User: A helical glutamate on the DUF2249 domain-containing protein from Rhodospirillales meets both CDR-H1 and CDR-H3 of this antibody Fv.

Target: MPQATSHSTESIVDVRTLVPAQRHAKIFELVNGLAPGASFILVNDHDPKPLYYQLEAEYPKQFTWTYVERGPEVWRVAIGKIAQAA

Starting design: VH: QVQLVQSGAEVKKPGSSVKVSCKASGGNILYHGISWVRQAPGQGLEWMGGIIPIYGTTNYAQKFQGRVTITADESTSTAYMELSSLRSEDTAVYYCARLSFRRRALDFWGQGTLVTVSS VL: DIQMTQSPSSLSASVGDRVTITCRASQSISSKLNWYQQKPGKAPKLLIYAASKLQSGVPSRFSGSGSGTDFTLTISSLQPEDFATYYCQQHYSSPLTFGQGTKVEIK

Folding the sequences together gives this model.
Amino acid sequence: MPQATSHSTESIVDVRTLVPAQRHAKIFELVNGLAPGASFILVNDHDPKPLYYQLEAEYPKQFTWTYVERGPEVWRVAIGKIAQAA
Amino acid sequence: QVQLVQSGAEVKKPGSSVKVSCKASGGNILYHGISWVRQAPGQGLEWMGGIIPIYGTTNYAQKFQGRVTITADESTSTAYMELSSLRSEDTAVYYCARLSFRRRALDFWGQGTLVTVSS
Amino acid sequence: DIQMTQSPSSLSASVGDRVTITCRASQSISSKLNWYQQKPGKAPKLLIYAASKLQSGVPSRFSGSGSGTDFTLTISSLQPEDFATYYCQQHYSSPLTFGQGTKVEIK
């Protein structure tokens, strides 16, 4: 019998274990592959605000960005792709 | 519309350096990548390296490691490529191109800068 | 480094012909393959990204296909303005590498 898997968050992507050069490529791979309406939680060791501006440049008005935890040591941001343009 | 405007052609002697600029107009370079690609006369395209300006992180092709320096100035929306210890085989047209991380492709190119290295 | 090999190196075709250019990677690059057009004296222009996705403003007669190691650029009905050299390029891993180019001449 299939059963819904319960957890505290949907997908969690912790990039703190990656060197900085690898974090950027990993995050864009995930965002580029997101289905409309899907999201994940990015976990980082500093404010990923530069990434927000990159996403606005690449996906203008097509993604969502919600801080879940604002440091100082752990930063969590829910990043999603909008379900459909209005 | 984003345009990348490069500095003018240069004639250089062997052993010297050249610094080519690439200025974005109609947008800025901060939030995308900037790659440098060269093309020797009658030859194909060769990637030299790139920068992600908002992070300042650079990546160079092994062939150019130690001779190339790529930088960006956020305030002027300008990227630079400096190639040192020039040789005659460095004669080429040097292009800057914007790297889209969404497309993983060079989606806008500068007009190119001819650098001629001769004694 | 990932080597990109294009075939043919050059070709001549008539206006209206279907033209096919192939590109082979020395290892699997998934679908991380781009195609560029370069006209004489001009900078390259992006045509196709992610193997098959058409860049904005590119005519629909251009299409791309393939994944893994074998990729194809097709021009369904060659036009006079399509005289150019075409390059494939992988963005799977650093360093970014280009094919050697395919020169298309109009008869």
């Amino acid at each position: 019998m299939p059963q819904a898997t319960s957890h505290s968050t949907e997908s969690i992507v912790d990039v703190r274990t990656l060197v900085p050069a690898q974090r950027h490529a990993k995050i864009f791979e995930l965002v580029n592959g997101l289905a409309p309406g899907a999201s994940f939680i990015l976990v980082n060791d500093h404010d990923p605000k530069p990434l927000y501006y990159q996403l606005e440049a690449e996906y203008p008005k097509q993604f969502t960005w919600t801080y879940v935890e604002r440091g100082p040591e752990v930063w969590r941001v829910a990043i999603g792709k909008i379900a459909q343009a209005a | 519309q984003v345009q990348l405007v490069q500095s003018g052609a240069e004639v250089k002697k062997p052993g010297s350096s050249v610094k080519v600029s690439c200025k974005a107009s109609g947008g800025n370079i901060l939030y995308h990548g900037i790659s440098w690609v060269r093309q020797a006369p009658g030859q194909g395209l060769e990637w030299m390296g790139g920068i992600i300006p908002i992070y300042g992180t650079t990546n160079y092709a092994q062939k150019f490691q130690g001779r190339v320096t790529i930088t960006a100035d956020e305030s002027t929306s300008t990227a630079y490529m400096e190639l040192s210890s020039l040789r005659s085989e460095d004669t080429a047209v040097y292009y800057c191109a914007r790297l889209s991380f969404r497309r993983r492709a060079l989606d806008f190119w500068g007009q190119g800068t001819l650098v001629t290295v001769s004694s | 480094d990932i080597q990109m090999t294009q075939s043919p190196s050059s070709l001549s075709a008539s206006v209206g012909d279907r033209v096919t250019i192939t590109c082979r990677a020395s290892q699997s690059i998934s679908s991380k393959l781009n195609w560029y057009q370069q006209k004489p004296g001009k900078a390259p222009k992006l045509l196709i990204y992610a193997a098959s996705k058409l860049q904005s403003g590119v005519p629909s007669r251009f299409s791309g296909s393939g994944s893994g190691t074998d990729f194809t650029l097709t021009i369904s009905s060659l036009q006079p303005e399509d005289f150019a050299t075409y390059y494939c390029q992988q963005h799977y891993s650093s360093p970014l590498t280009f094919g050697q180019g395919t020169k298309v001449e109009i008869k």

Numbering runs sequentially along each chain. Antibody residues are marked heavy or light, and the rest, like that glutamate, Glu58, are the target's.

Advisor: All the structures and binding effects here come from computational prediction, not laboratory measurement.

User: Heavy His32 rests against Glu58, while heavy Arg102 lies along Glu58 and Tyr59 and hydrogen-bonds to Asn32 and the Glu58 backbone. Is phenylalanine in place of heavy His32, with leucine in place of heavy Arg102, a neutral change?

Advisor: No, it is predicted to be highly detrimental. No reliable complex emerges, so lost polar bonding is only a possible explanation.

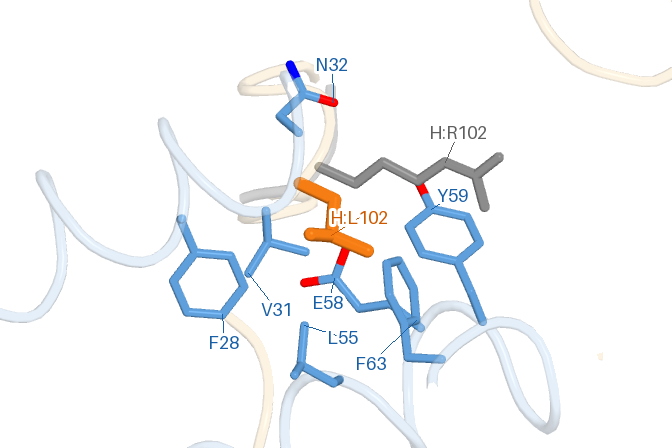
Leucine (new, orange) in place of heavy Arg102 (old, gray), with target residues including Glu58 and Tyr59 in blue. Only one of the repeated predictions is pictured each time, with dashes for its possible hydrogen bonds; the text counts only contacts that most of the models share.

User: Heavy Ile54 touches Pro50 and Gln54, and heavy Arg103 grazes Glu58. Where does a mutant stand with phenylalanine and lysine in their respective places, plus aspartate in place of heavy His32 and tyrosine in place of heavy Arg102?

Advisor: Far behind the start in predicted binding, with no dependable placement. Aspartate might repel Glu58, but the mutations cannot be judged separately.

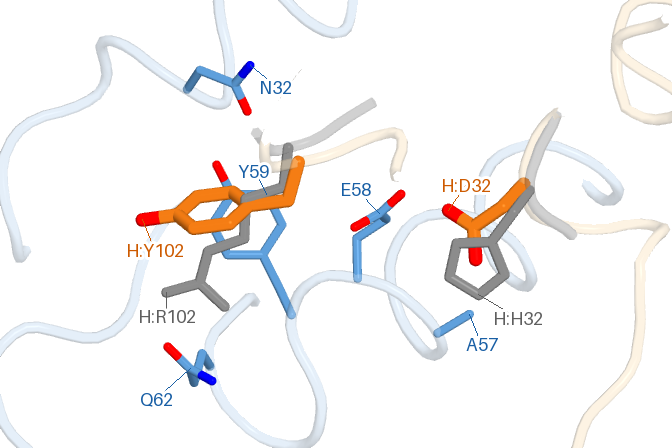
Tyrosine in place of heavy Arg102 and aspartate in place of heavy His32, overlaid on the earlier pose near Glu58.

User: Does phenylalanine in place of heavy His32 improve or worsen binding when paired with threonine in place of heavy Arg102, both beside Glu58?

Advisor: It greatly worsens predicted binding and leaves the pose uncertain. Threonine may be too short to reproduce arginine's contacts.

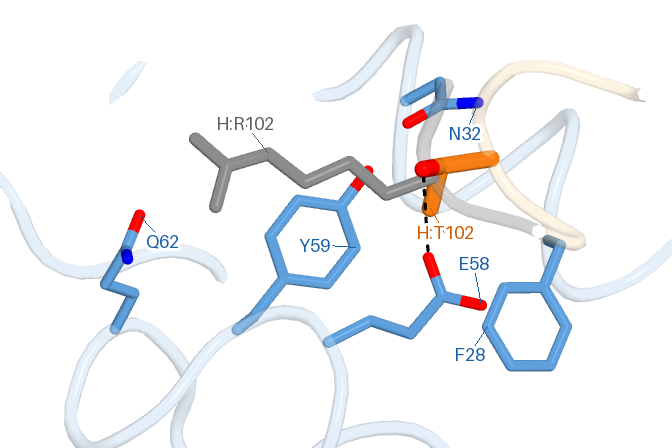
Threonine in place of heavy Arg102, near Asn32, Glu58 and Tyr59.

User: Is isoleucine in place of heavy Thr57, with serine in place of light Lys53, tolerated? Neither original residue steadily touches the target.

Advisor: Yes, and predicted affinity even improves, making this the working design. Isoleucine settles against Pro20 and Ala21, while serine makes no lasting contact. Covering that nonpolar patch plausibly explains the gain, though the mutations come together.

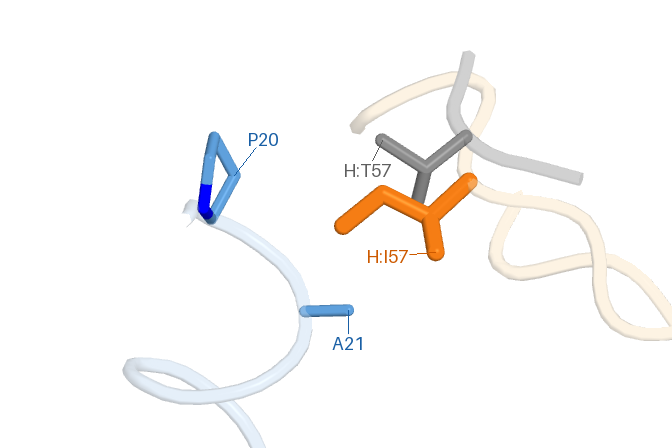
Isoleucine in place of heavy Thr57, beside Pro20 and Ala21.

User: Heavy Tyr31 touches Tyr53, Gln54 and Ala57; heavy Tyr55 meets His24, Pro50, Leu51 and Gln54; heavy Phe101 covers His24 and Phe28; and heavy Arg102 now also bonds to Gln62. Would phenylalanine, histidine, histidine and lysine in their respective places make binding worse or better?

Advisor: Much worse, by prediction. Heavy His101 adds a hydrogen bond to Gln54, but heavy Phe31 loses Ala57, heavy His55 loses His24 and Leu51, and heavy Lys102 loses the bonds to Glu58 and Gln62. Those losses probably outweigh the addition.

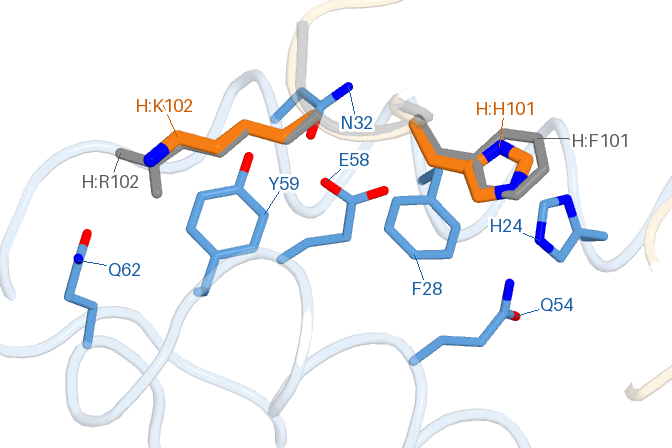
Histidine in place of heavy Phe101 and lysine in place of heavy Arg102, near His24, Phe28 and Glu58.

User: Is phenylalanine in place of heavy Ile54, which touches Pro50 and Gln54, neutral alongside leucine in place of heavy Arg102, the partner of Glu58 and Gln62?

Advisor: No, the computed effect is severely detrimental, and no trustworthy pose remains. Leucine's side chain cannot hydrogen-bond, and the ring may crowd the helix.

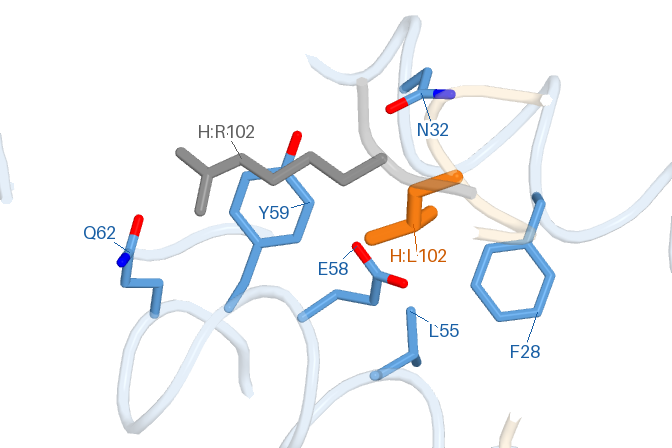
Leucine in place of heavy Arg102, near Glu58, Tyr59 and Gln62.

User: Where does glycine in place of heavy Arg102, with lysine in place of heavy Arg103, stand? The first arginine grips Glu58 and the second only brushes it.

Advisor: Far behind the working design in modelled binding. Glycine keeps only a backbone bond to Glu58, lysine has no steady contact, and heavy His32 stops leaning on Glu58. Removing the side chain may loosen the surrounding interface.

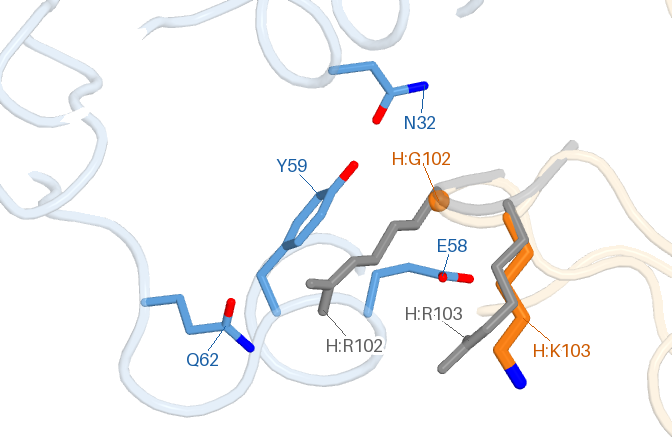
Glycine in place of heavy Arg102 and lysine in place of heavy Arg103, near Glu58 and Tyr59.

User: Heavy Asn28 has no stable target contact, and heavy Arg104 forms a salt bridge with Glu29. Does arginine in place of the former, with aspartate in place of the latter, improve or worsen binding?

Advisor: It improves predicted binding, and both mutations enter the working design. Yet heavy Arg28 finds no steady partner, and heavy Asp104 gives up the bridge and merely skims Asn32. The contacts don't explain this gain.

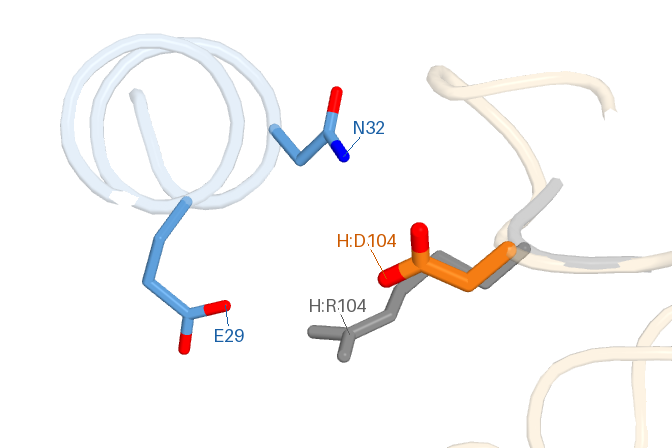
Aspartate in place of heavy Arg104, near Glu29 and Asn32.

User: Is valine in place of heavy Ile52, which sits against His24, tolerated together with lysine in place of heavy Arg102, beside Glu58?

Advisor: No, expected affinity falls sharply. Valine scarcely reaches His24 and Gln54. Lysine still lies along Glu58 and Tyr59 but loses arginine's hydrogen bonds, suggesting that positive charge alone is insufficient.

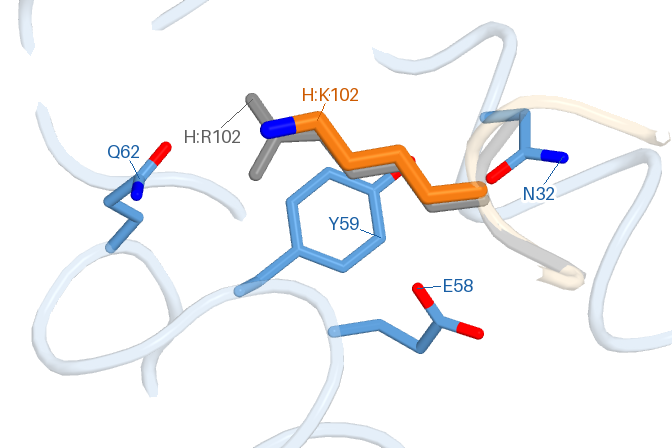
Lysine in place of heavy Arg102, near Asn32, Glu58 and Gln62.

User: Would glycine in place of heavy Ile52, at His24, make binding worse or better alongside aspartate in place of light Lys32, which has no steady contact?

Advisor: Far worse in the prediction, with no convincing pose. Glycine may leave His24 uncovered, and aspartate may suit this site's glutamates poorly.

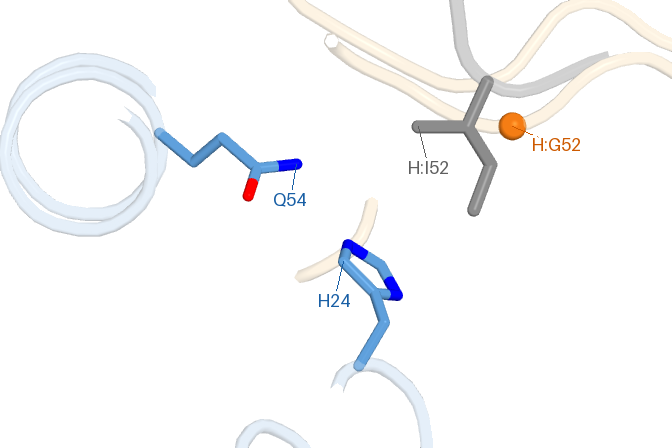
Glycine in place of heavy Ile52, overlaid on the earlier pose near His24 and Gln54.

User: Is leucine in place of heavy Arg102, at Glu58 and Gln62, neutral when arginine returns in place of heavy Asp104, which skims Asn32?

Advisor: No, it is predicted to be very harmful. Leucine nestles among Phe28, Glu58, Tyr59 and Phe63 without hydrogen bonds, heavy Phe101 loses its backbone bond to Glu58, and heavy Arg104 only grazes Glu29 and Asn32. Nonpolar contact apparently cannot replace the polar network.

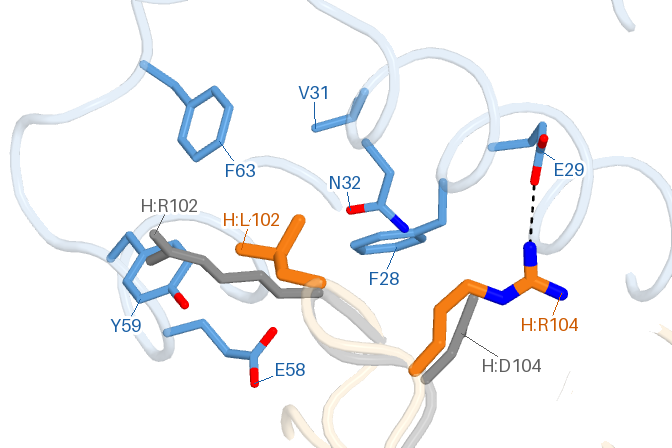
Leucine in place of heavy Arg102 and arginine in place of heavy Asp104, near Phe28, Glu29 and Glu58.

User: Heavy His32 bonds to Glu58, heavy Ile54 touches Pro50 and Gln54, heavy Asp104 skims Asn32, and light His91 has no steady contact. Where does a mutant with tyrosine, valine, arginine and asparagine in their respective places stand?

Advisor: Ahead in predicted binding, so it becomes the working design. Heavy Tyr32 rests on Ala57 and Glu58 and bonds to the Ala57 backbone, while heavy Arg104 regains the Glu29 salt bridge. Heavy Val54 keeps only Gln54, and light Asn91 has no lasting contact. The new polar links may help, though none is isolated.

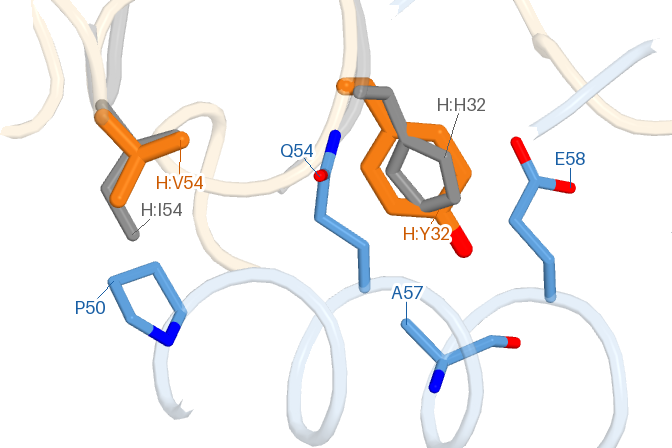
Tyrosine in place of heavy His32 and valine in place of heavy Ile54, near Gln54, Ala57 and Glu58.

User: Heavy Tyr55 bonds to Leu51 and Gln54, while heavy Ser100, heavy Phe101 and heavy Arg102 all bond to Glu58. Do serine, lysine, histidine and glutamine in their respective places improve or worsen binding?

Advisor: They worsen modelled binding drastically, and the complex cannot be placed reliably. Disturbing the contacts around both Gln54 and Glu58 is a plausible cause.

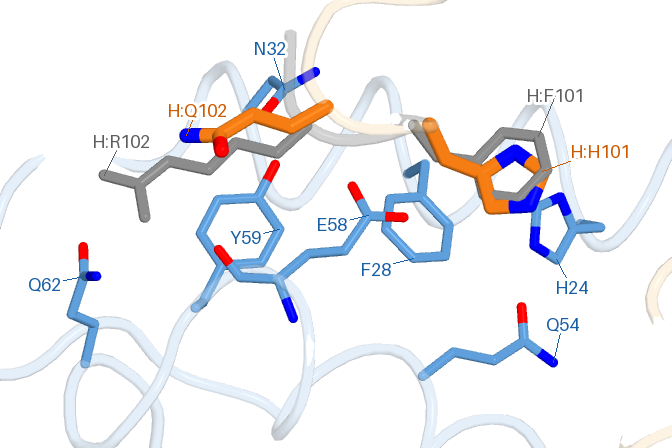
Histidine in place of heavy Phe101 and glutamine in place of heavy Arg102, near Phe28 and Glu58.

User: Heavy Tyr31 lies against Tyr53 and Gln54, and heavy Ile57 against Pro20 and Ala21. Are leucine in place of the first and valine in place of the second tolerated?

Advisor: No, predicted affinity drops. Leucine keeps Tyr53 and the backbone bond to Gln54, but neither it nor heavy Tyr55 still presses against Gln54. Valine loses Pro20, and heavy Arg102 loses Gln62. The smaller side chains probably fit less snugly.

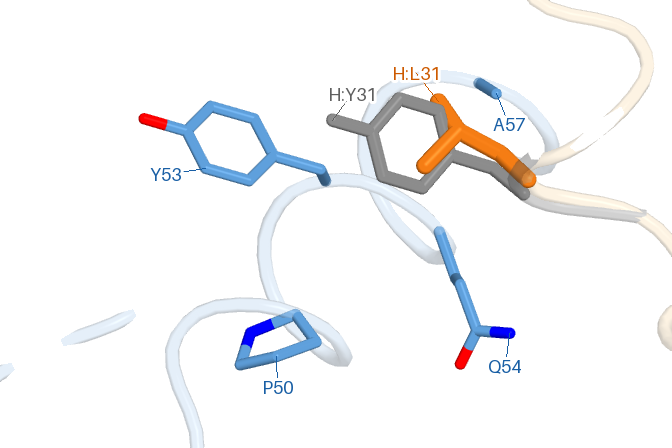
Leucine in place of heavy Tyr31, near Tyr53 and Gln54.

User: Would glutamate in place of heavy Phe101, which covers His24 and Phe28, with leucine in place of heavy Arg102, along Glu58 and Tyr59, make binding worse or better?

Advisor: Much worse, as computed, with no credible pose. Glutamate would presumably bury a charge against aromatic rings, close to acidic Glu58.

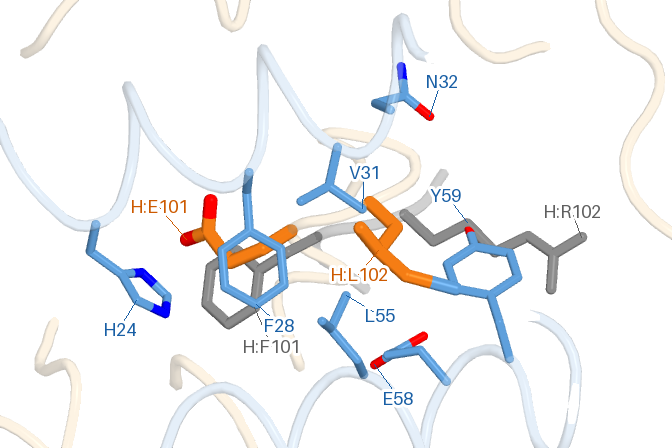
Glutamate in place of heavy Phe101 and leucine in place of heavy Arg102, near His24, Phe28 and Glu58.

User: Which design is best overall?

Advisor: The working design, predicted to bind far better than the start, with a confidently modelled interface: VH: QVQLVQSGAEVKKPGSSVKVSCKASGGRILYYGISWVRQAPGQGLEWMGGIIPVYGITNYAQKFQGRVTITADESTSTAYMELSSLRSEDTAVYYCARLSFRRRALDFWGQGTLVTVSS VL: DIQMTQSPSSLSASVGDRVTITCRASQSISSKLNWYQQKPGKAPKLLIYAASSLQSGVPSRFSGSGSGTDFTLTISSLQPEDFATYYCQQNYSSPLTFGQGTKVEIK

It carries heavy Arg28, heavy Tyr32, heavy Val54, heavy Ile57, light Ser53 and light Asn91.

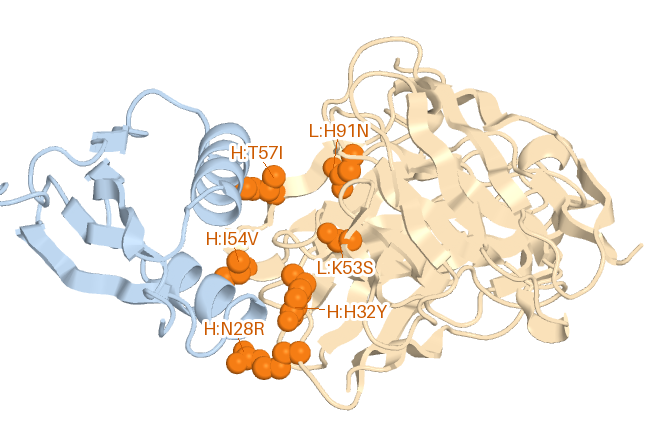
The final complex, with the target pale blue, the binder pale orange and side chains differing from the start as orange spheres.

User: What does this target want from a binder?

Advisor: The predictions favor hydrogen bonds around Glu58 from heavy Ser100, the heavy Phe101 backbone and heavy Arg102, which also reaches Gln62. They favor aromatic rings along the helices: heavy Phe101 on His24 and Phe28, heavy Tyr31 and heavy Tyr55 around Gln54, and heavy Tyr32 at Ala57. Branched nonpolar side chains fill in, with heavy Ile52 on His24, heavy Val54 on Gln54, and heavy Ile57 on Pro20 and Ala21. Heavy Arg104 and light Lys32 form salt bridges with Glu29, although that pairing appears optional.

Above all, the predictions discourage replacing heavy Arg102. Every mutant lacking it fares far worse, though each also carries other mutations. With the same caveat, they disfavor shrinking heavy Tyr31, heavy Ile52, heavy Tyr55 or heavy Ile57, and putting a polar side chain in place of heavy Phe101.